# Mutating a nanobody against a TIGR01784 family transposase/invertase

The target is a transposase/invertase of the TIGR01784 family from Gammaproteobacteria, possibly a single domain of it.

Target sequence: MAKVAHEPVKRAMSRIRELSADEEARRLAFVRERALRDEVSLLNDAKREGQAEGRHEAKQETARNLIVRTEMNDAMVAEIAGLSMEEVVRLRAETKH

Starting nanobody, numbered sequentially along the chain: QVQLVESGGGSVQPGESLRLSCQASGRDPDLNTMAWYRQAPGKQRELVARITYGGNTEYGDSAWGRFTISRDNTRNTVYLQMTSLNVEDTAVYYCNGLRFDLSSGLAIYDYWGRGTQVTVSS

The two are predicted to dock like this:
């Protein structure tokens, strides 16, 4: 068969396929690494957003309690609760209801 | 767990000045607010002045323009500088402090001193 006479060509083609497969493997590994980094970044962003939302809600609850339970002005409530004056003014208006 | 001790009271003539001091001591003496209240005989206790840890102040109607509250957070001490005193300022002056525990909801710890007498008479 002509393939026996083409043994060097077959070996060379096999080597080319190995190099191509190695390049493909590196490209796939690179794509997977980027996808994993992107996924970790998205998860870290979601975690930071959830923690920030929870802290903000706790500050709002503190401010509401200060408004109801004390006679402090808005500037003092804002300082103690760690909120802006604008937010405290809004929260005080809401507790009138 | 916090003790408040007032000093600086006494007798003065109308138009004179006094400086009251109140020092917080004990466990966690970093109070979120410190304040001066006063109570004259036969009257309800009233706010004279309040100050936050950050230095925001509020004054009662009786103190406006004549009294200045300040605090030294390194000494856990609040001061009331009283000027232009008149007979109506005669009262027992009480130091007050509030600590807010924010860790599991809002708990308010309210501390009071024993008071210091201020007498204004000619």
């Amino acid at each position: 068969m002509a393939k026996v006479a083409h043994e060097p060509v077959k070996r060379a083609m096999s080597r080319i396929r190995e190099l191509s497969a190695d390049e493909e493997a590196r490209r796939l590994a690179f794509v997977r690494e980027r996808a994993l980094r992107d996924e970790v970044s998205l998860l870290n962003d979601a975690k930071r957003e959830g923690q920030a939302e929870g802290r903000h809600e706790a500050k709002q609850e503190t401010a509401r309690n200060l408004i109801v339970r004390t006679e402090m002005n808005d500037a003092m409530v804002a300082e103690i609760a760690g909120l802006s004056m604008e937010e405290v003014v809004r929260l005080r208006a809401e507790t009138k209801h | 767990q916090v003790q408040l001790v007032e000093s600086g009271g006494g007798s003065v003539q109308p138009g004179e000045s006094l400086r009251l001091s109140c020092q917080a001591s004990g466990r966690d003496p970093d109070l979120n607010t410190m304040a001066w209240y006063r109570q004259a005989p036969g009257k309800q206790r009233e706010l004279v002045a309040r100050i936050t840890y950050g230095g925001n102040t509020e004054y009662g109607d009786s103190a406006w323009g004549r009294f200045t509250i300040s605090r030294d957070n390194t000494r856990n001490t609040v001061y009331l500088q009283m000027t232009s005193l008149n007979v109506e300022d005669t009262a027992v002056y009480y130091c007050n402090g509030l600590r807010f525990d924010l860790s599991s909801g809002l708990a308010i710890y309210d501390y009071w001193g024993r008071g210091t007498q201020v007498t204004v008479s000619s």

All structures and binding outcomes here are computed predictions, and none has been measured.

## Step 1: R50Y

We need a binder at least as good as the starting design. Does R50Y clear that bar?

Prediction: No, it falls far short.

The binder's R50, in CDR2, rests against target M76. With tyrosine there, no reliable pose emerges. A rigid ring may fit poorly where arginine's flexible chain lies along the methionine.

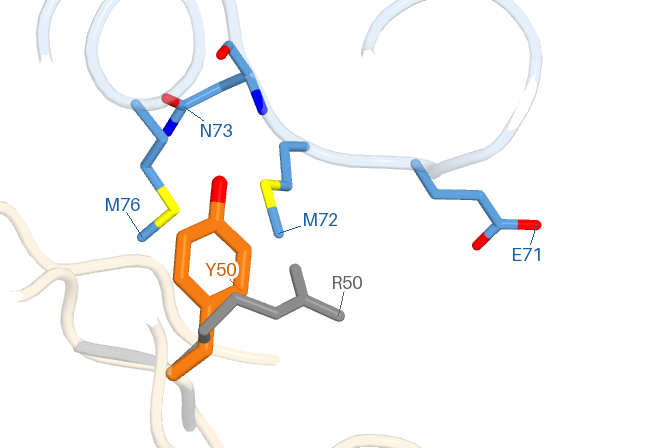
R50Y laid onto the earlier pose near target E71, M72, N73 and M76, with the old side chain gray, the new one orange and target residues blue. The close-ups each come from a single predicted structure, whose polar contacts are dashed; the text counts only contacts that most of the models share.

## Step 2: T33N

After T33N, is the binder expected to attach better than before?

Prediction: No, much less well.

T33 in the binder's CDR1 touches target M72, whereas the asparagine variant has no dependable placement. Trading a small, branched side chain for a polar amide probably suits this hydrophobic neighbor badly.

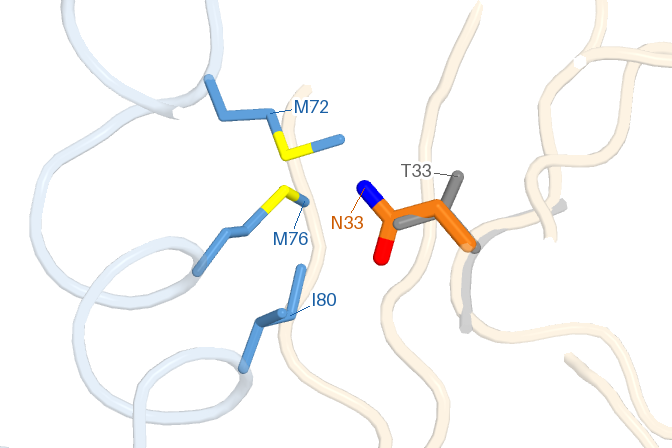
T33N overlaid on the earlier pose, beside target M72, M76 and I80.

## Step 3: T57F and F100Y

Is the T57F, F100Y variant affinity-enhancing, affinity-reducing or neutral in the model?

Prediction: Affinity-reducing.

The binder's T57, in CDR2, only grazes target N73 and M76, while its CDR3 residue F100 sits against L66, M72 and I80. The variant's pose is uncertain. Tyrosine's hydroxyl may be unwelcome in that greasy patch, though this step cannot separate the mutations.

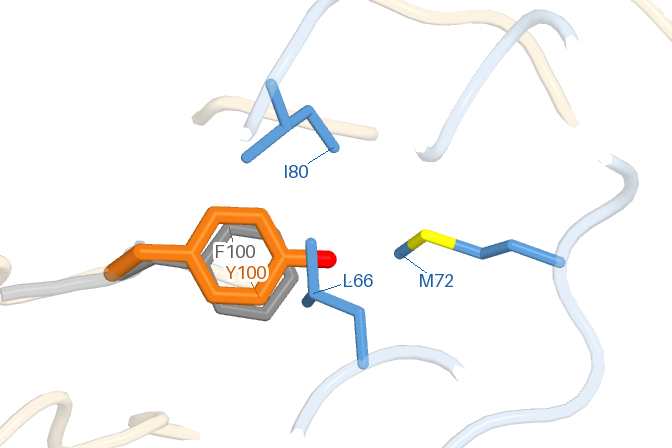
F100Y with target L66, M72 and I80.

## Step 4: N56L, L106I and I108V

Do N56L, L106I and I108V improve predicted binding over the best design so far?

Prediction: No, it declines sharply.

Binder N56, in CDR2, hydrogen-bonds to target E79. In CDR3, L106 contacts target N65 and L66 and bonds through its backbone to R69, which I108 also touches. No credible complex emerges with the mutations. Leucine cannot make asparagine's side-chain bond, but the reshaped CDR3 could equally be responsible.

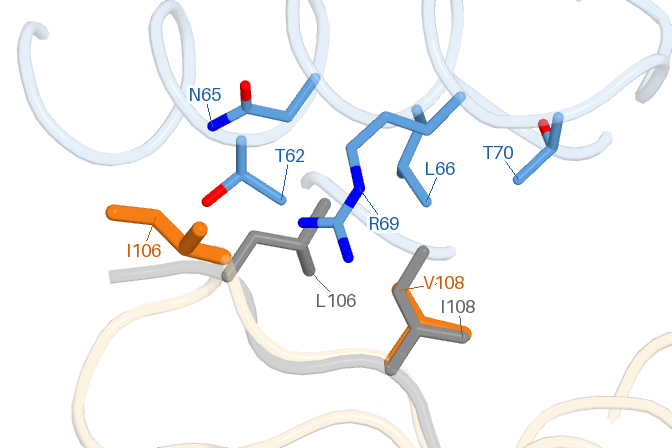
L106I and I108V placed on the earlier pose, near target N65, L66 and R69.

## Step 5: T57N

Does T57N leave modelled binding unchanged?

Prediction: No, it goes up.

Like threonine, asparagine only brushes target N73 and M76, so its own contacts do not explain the gain. Neighboring binder N56 now reaches target A75, perhaps because the loop settles differently. T57N is carried forward.

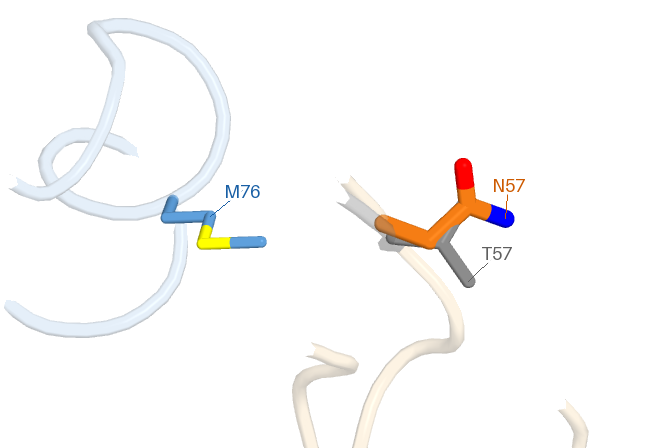
T57N beside target M76.

## Step 6: R50Y, N56K and L106H

Is any binding benefit expected from R50Y, N56K and L106H?

Prediction: None. They are a serious liability.

The original residues engage target M76 (R50), A75 and E79 (N56), and N65, L66 and R69 (L106). The variant cannot be placed reliably. Lysine could in principle pair with E79, but R50Y already does heavy damage alone, so we learn little about its companions.

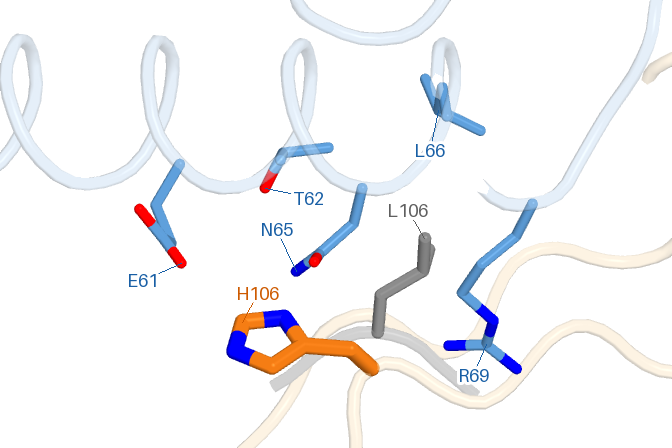
L106H overlaid on the earlier pose, near target N65, L66 and R69.

## Step 7: R50V and F100I

Does the R50V, F100I variant at least match the best design so far?

Prediction: No, it falls well below it.

R50 covers target M76, and F100 covers L66, M72 and I80. Both replacements are hydrophobic, yet no trustworthy pose results. They are shorter and branch close to the backbone, so either may lack the necessary reach.

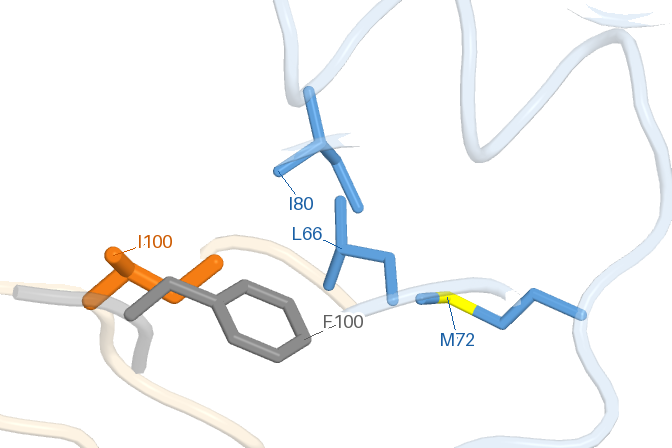
F100I laid onto the earlier pose, facing target L66, M72 and I80.

## Step 8: N56F, E58S and F100V

With N56F, E58S and F100V, is the binder predicted to attach better?

Prediction: No, far less well.

The mutations remove N56's amide beside target A75 and E79, shorten CDR2's E58 where it meets target M76, and shrink F100 at the hydrophobic patch. The pose becomes unreliable, and any of the three could be the cause.

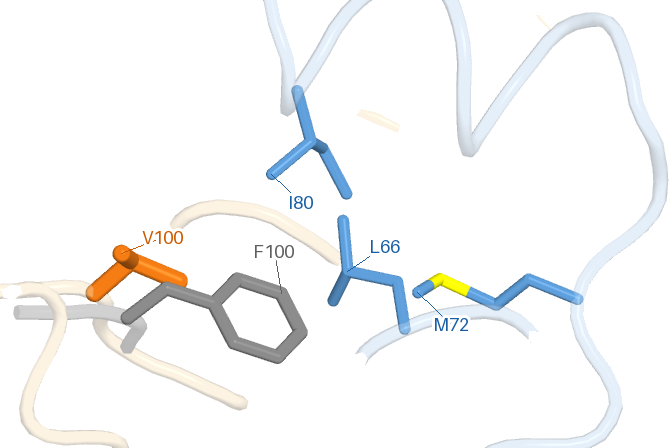
F100V placed on the earlier pose, with target L66, M72 and I80.

## Step 9: T33V, G54L and E58Q

How does the model class T33V, G54L and E58Q together: affinity-enhancing, affinity-reducing or neutral?

Prediction: Affinity-enhancing.

V33 only skims target M72 and I80, as T33 does by this stage. In CDR2, L54 keeps glycine's backbone bond to target E79 and adds packing against it. Q58 retains the M76 contact, reaches M72, and hydrogen-bonds to the target backbone at E71 and N73. Unlike glutamate, its amide can donate hydrogen bonds as well as accept them.

Binder Y53 and N57 gain backbone bonds to target E79 and N73 respectively, while I108 leaves R69. No mutation can be credited alone, and all three are kept.

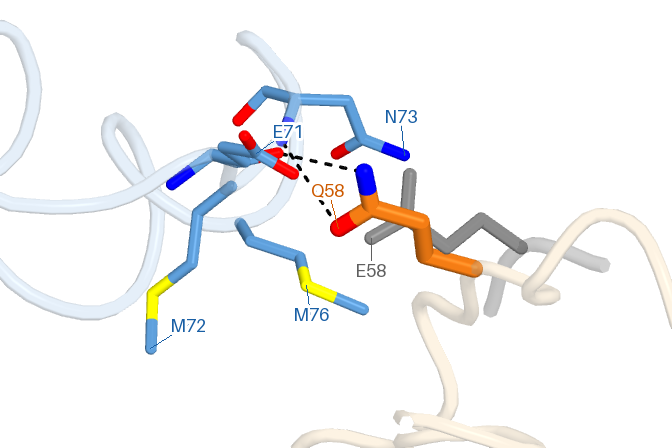
E58Q with target E71, M72, N73 and M76.

## Step 10: R50Y

Against the current best design, does R50Y improve computed binding?

Prediction: No, it declines steeply.

R50 now lies against both target M72 and M76. Tyrosine again yields no dependable pose, suggesting that the altered surroundings still do not accommodate a ring.

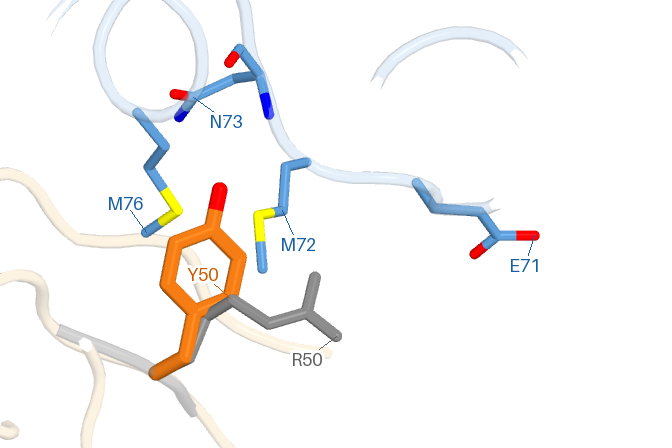
R50Y overlaid on the preceding best design's pose, near target E71, M72, N73 and M76.

## Step 11: L102N

Does L102N leave predicted binding unchanged?

Prediction: Yes, essentially unchanged.

L102, in CDR3, makes only glancing contact with target T62 and I80. Asparagine hydrogen-bonds to T62, and binder I108 returns to R69. A bond at the interface's edge may simply replace one with water. We keep L102.

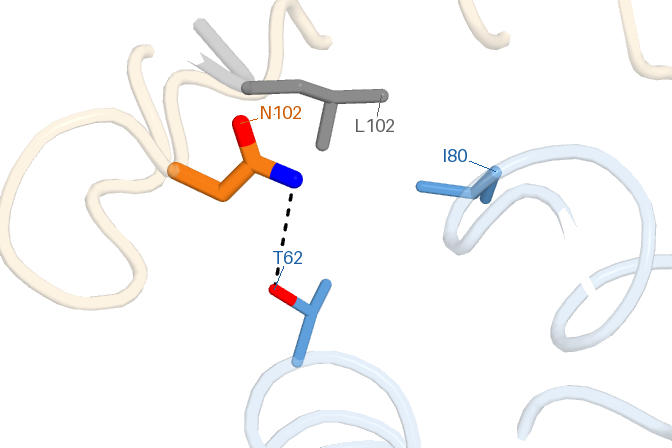
L102N near target T62 and I80.

## Step 12: R50M

Does the model find any binding benefit in R50M?

Prediction: None. It is a liability.

Methionine preserves arginine's packing on target M72 and M76, and binder I108 regains R69. However, Y53 and N57 lose their backbone bonds to target E79 and N73, and N56 leaves A75. Arginine's extra length or charged tip may help seat the rest of CDR2.

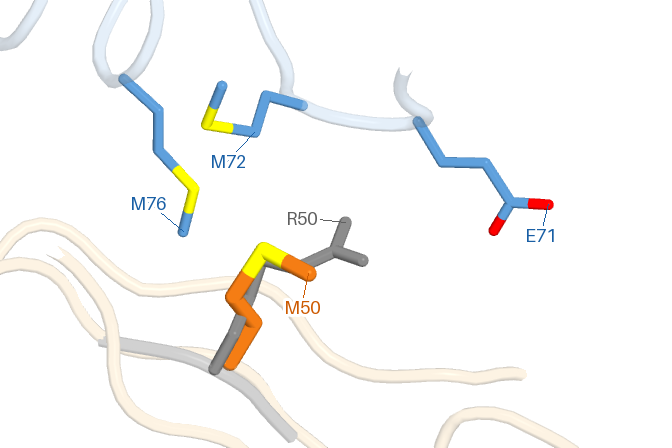
R50M beside target E71, M72 and M76.

## Step 13: N57F

Is the N57F variant at least as good as the best design so far?

Prediction: Yes, it roughly matches it.

Both residues bond to target N73 through their backbone, which plausibly explains why such different side chains now serve equally well. With nothing gained, N57 stays.

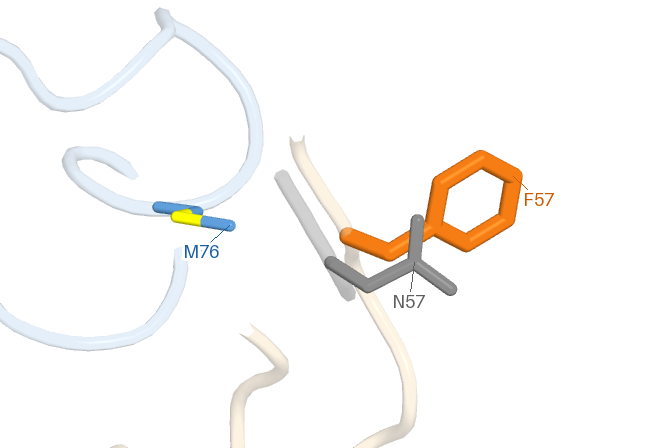
N57F near target M76.

## Step 14: N56A and F100M

After N56A and F100M, should we expect the binder to attach better?

Prediction: Yes, it attaches better.

N56 touches target A75 and hydrogen-bonds to E79. Alanine nestles against A75, M76 and E79, and bonds to E79 through its backbone, so its small size may permit a closer approach. Flexible M100 retains phenylalanine's contacts with target L66, M72 and I80.

Binder V33 also gains target M76, T52 gains I80, and R50 bonds to the backbone of E71. Both mutations are carried forward, their separate contributions unknown.

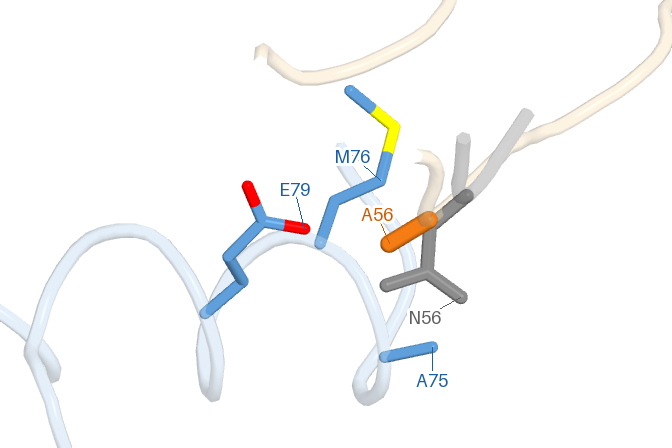
N56A with target A75, M76 and E79.

## Step 15: R50L, Y53A and L106H

Are R50L, Y53A and L106H together predicted to be affinity-enhancing, affinity-reducing or neutral?

Prediction: Strongly affinity-reducing.

L50 still touches target M72 and M76 but cannot bond to E71 as arginine does. A53 loses tyrosine's light contact with target E79, and H106 abandons N65, L66 and R69 for E61.

The binder shifts: L47 meets target E71, and G105 and I108 meet N65, but V33 loses M76 and T52 loses E79. The new contacts apparently do not compensate, though no single mutation can be blamed.

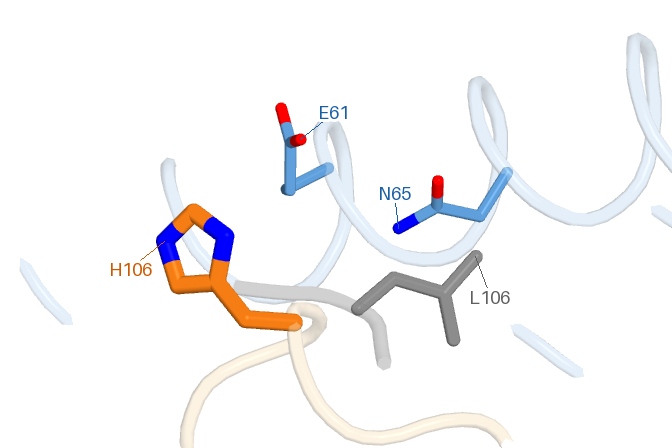
L106H near target E61 and N65, with the old binder laid onto the new pose.

## Step 16: M100V

Does M100V improve modelled binding over the best design so far?

Prediction: No, it declines.

Methionine spans target L66, M72 and I80, while valine reaches only I80. Binder V33 picks up I80, but A56 loses its backbone bond to E79, and L106 loses both its L66 contact and its bond to R69. Valine seems too short to bridge the patch.

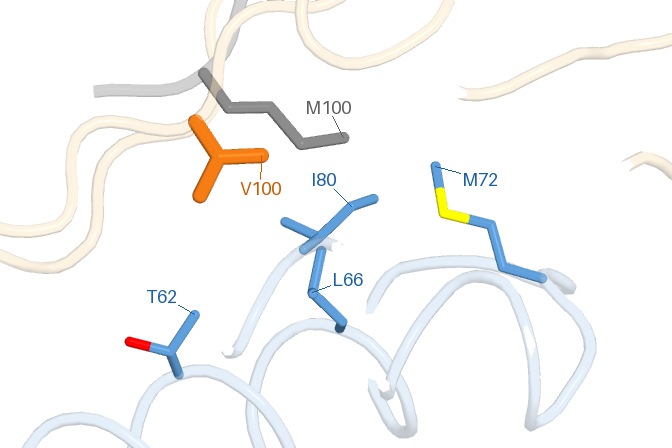
M100V with target T62, L66, M72 and I80.

## What this target wants from a binder

The best design overall comes from step 14 and carries T33V, G54L, N56A, T57N, E58Q and F100M. It is predicted to bind far better than the start, with moderate confidence in the modelled interface.

Final sequence: QVQLVESGGGSVQPGESLRLSCQASGRDPDLNVMAWYRQAPGKQRELVARITYLGANQYGDSAWGRFTISRDNTRNTVYLQMTSLNVEDTAVYYCNGLRMDLSSGLAIYDYWGRGTQVTVSS

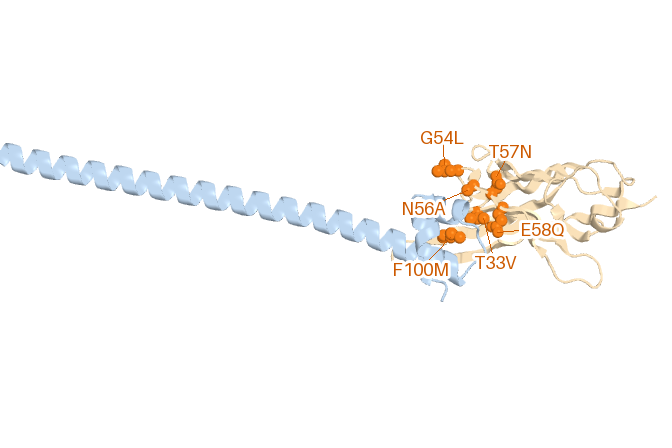
The final complex, with the target pale blue, the binder pale orange and side chains that differ from the start as orange spheres.

The predictions favor covering the target's hydrophobic L66, M72, M76 and I80. Binder position 100 suits a nonpolar side chain with reach, such as methionine or phenylalanine. Position 50 favors arginine, which lies across both target methionines and bonds to the E71 backbone. Position 33 accepts a small, branched valine or threonine.

Around that core, the predictions favor hydrogen bonds. Binder T52 and the backbones of L54 and A56 hold target E79, while Q58's amide meets the backbone of E71 and N73. L106 packs along target N65 and L66 and bonds through its backbone to R69. Support for L54, A56 and Q58 comes only from combined mutations, and positions 57 and 102 look comparatively tolerant.

The single mutations argue against tyrosine or methionine at 50, asparagine at 33 and valine at 100. Larger residues at 56 and replacements for L106 also warrant caution, although they fare poorly only alongside other mutations.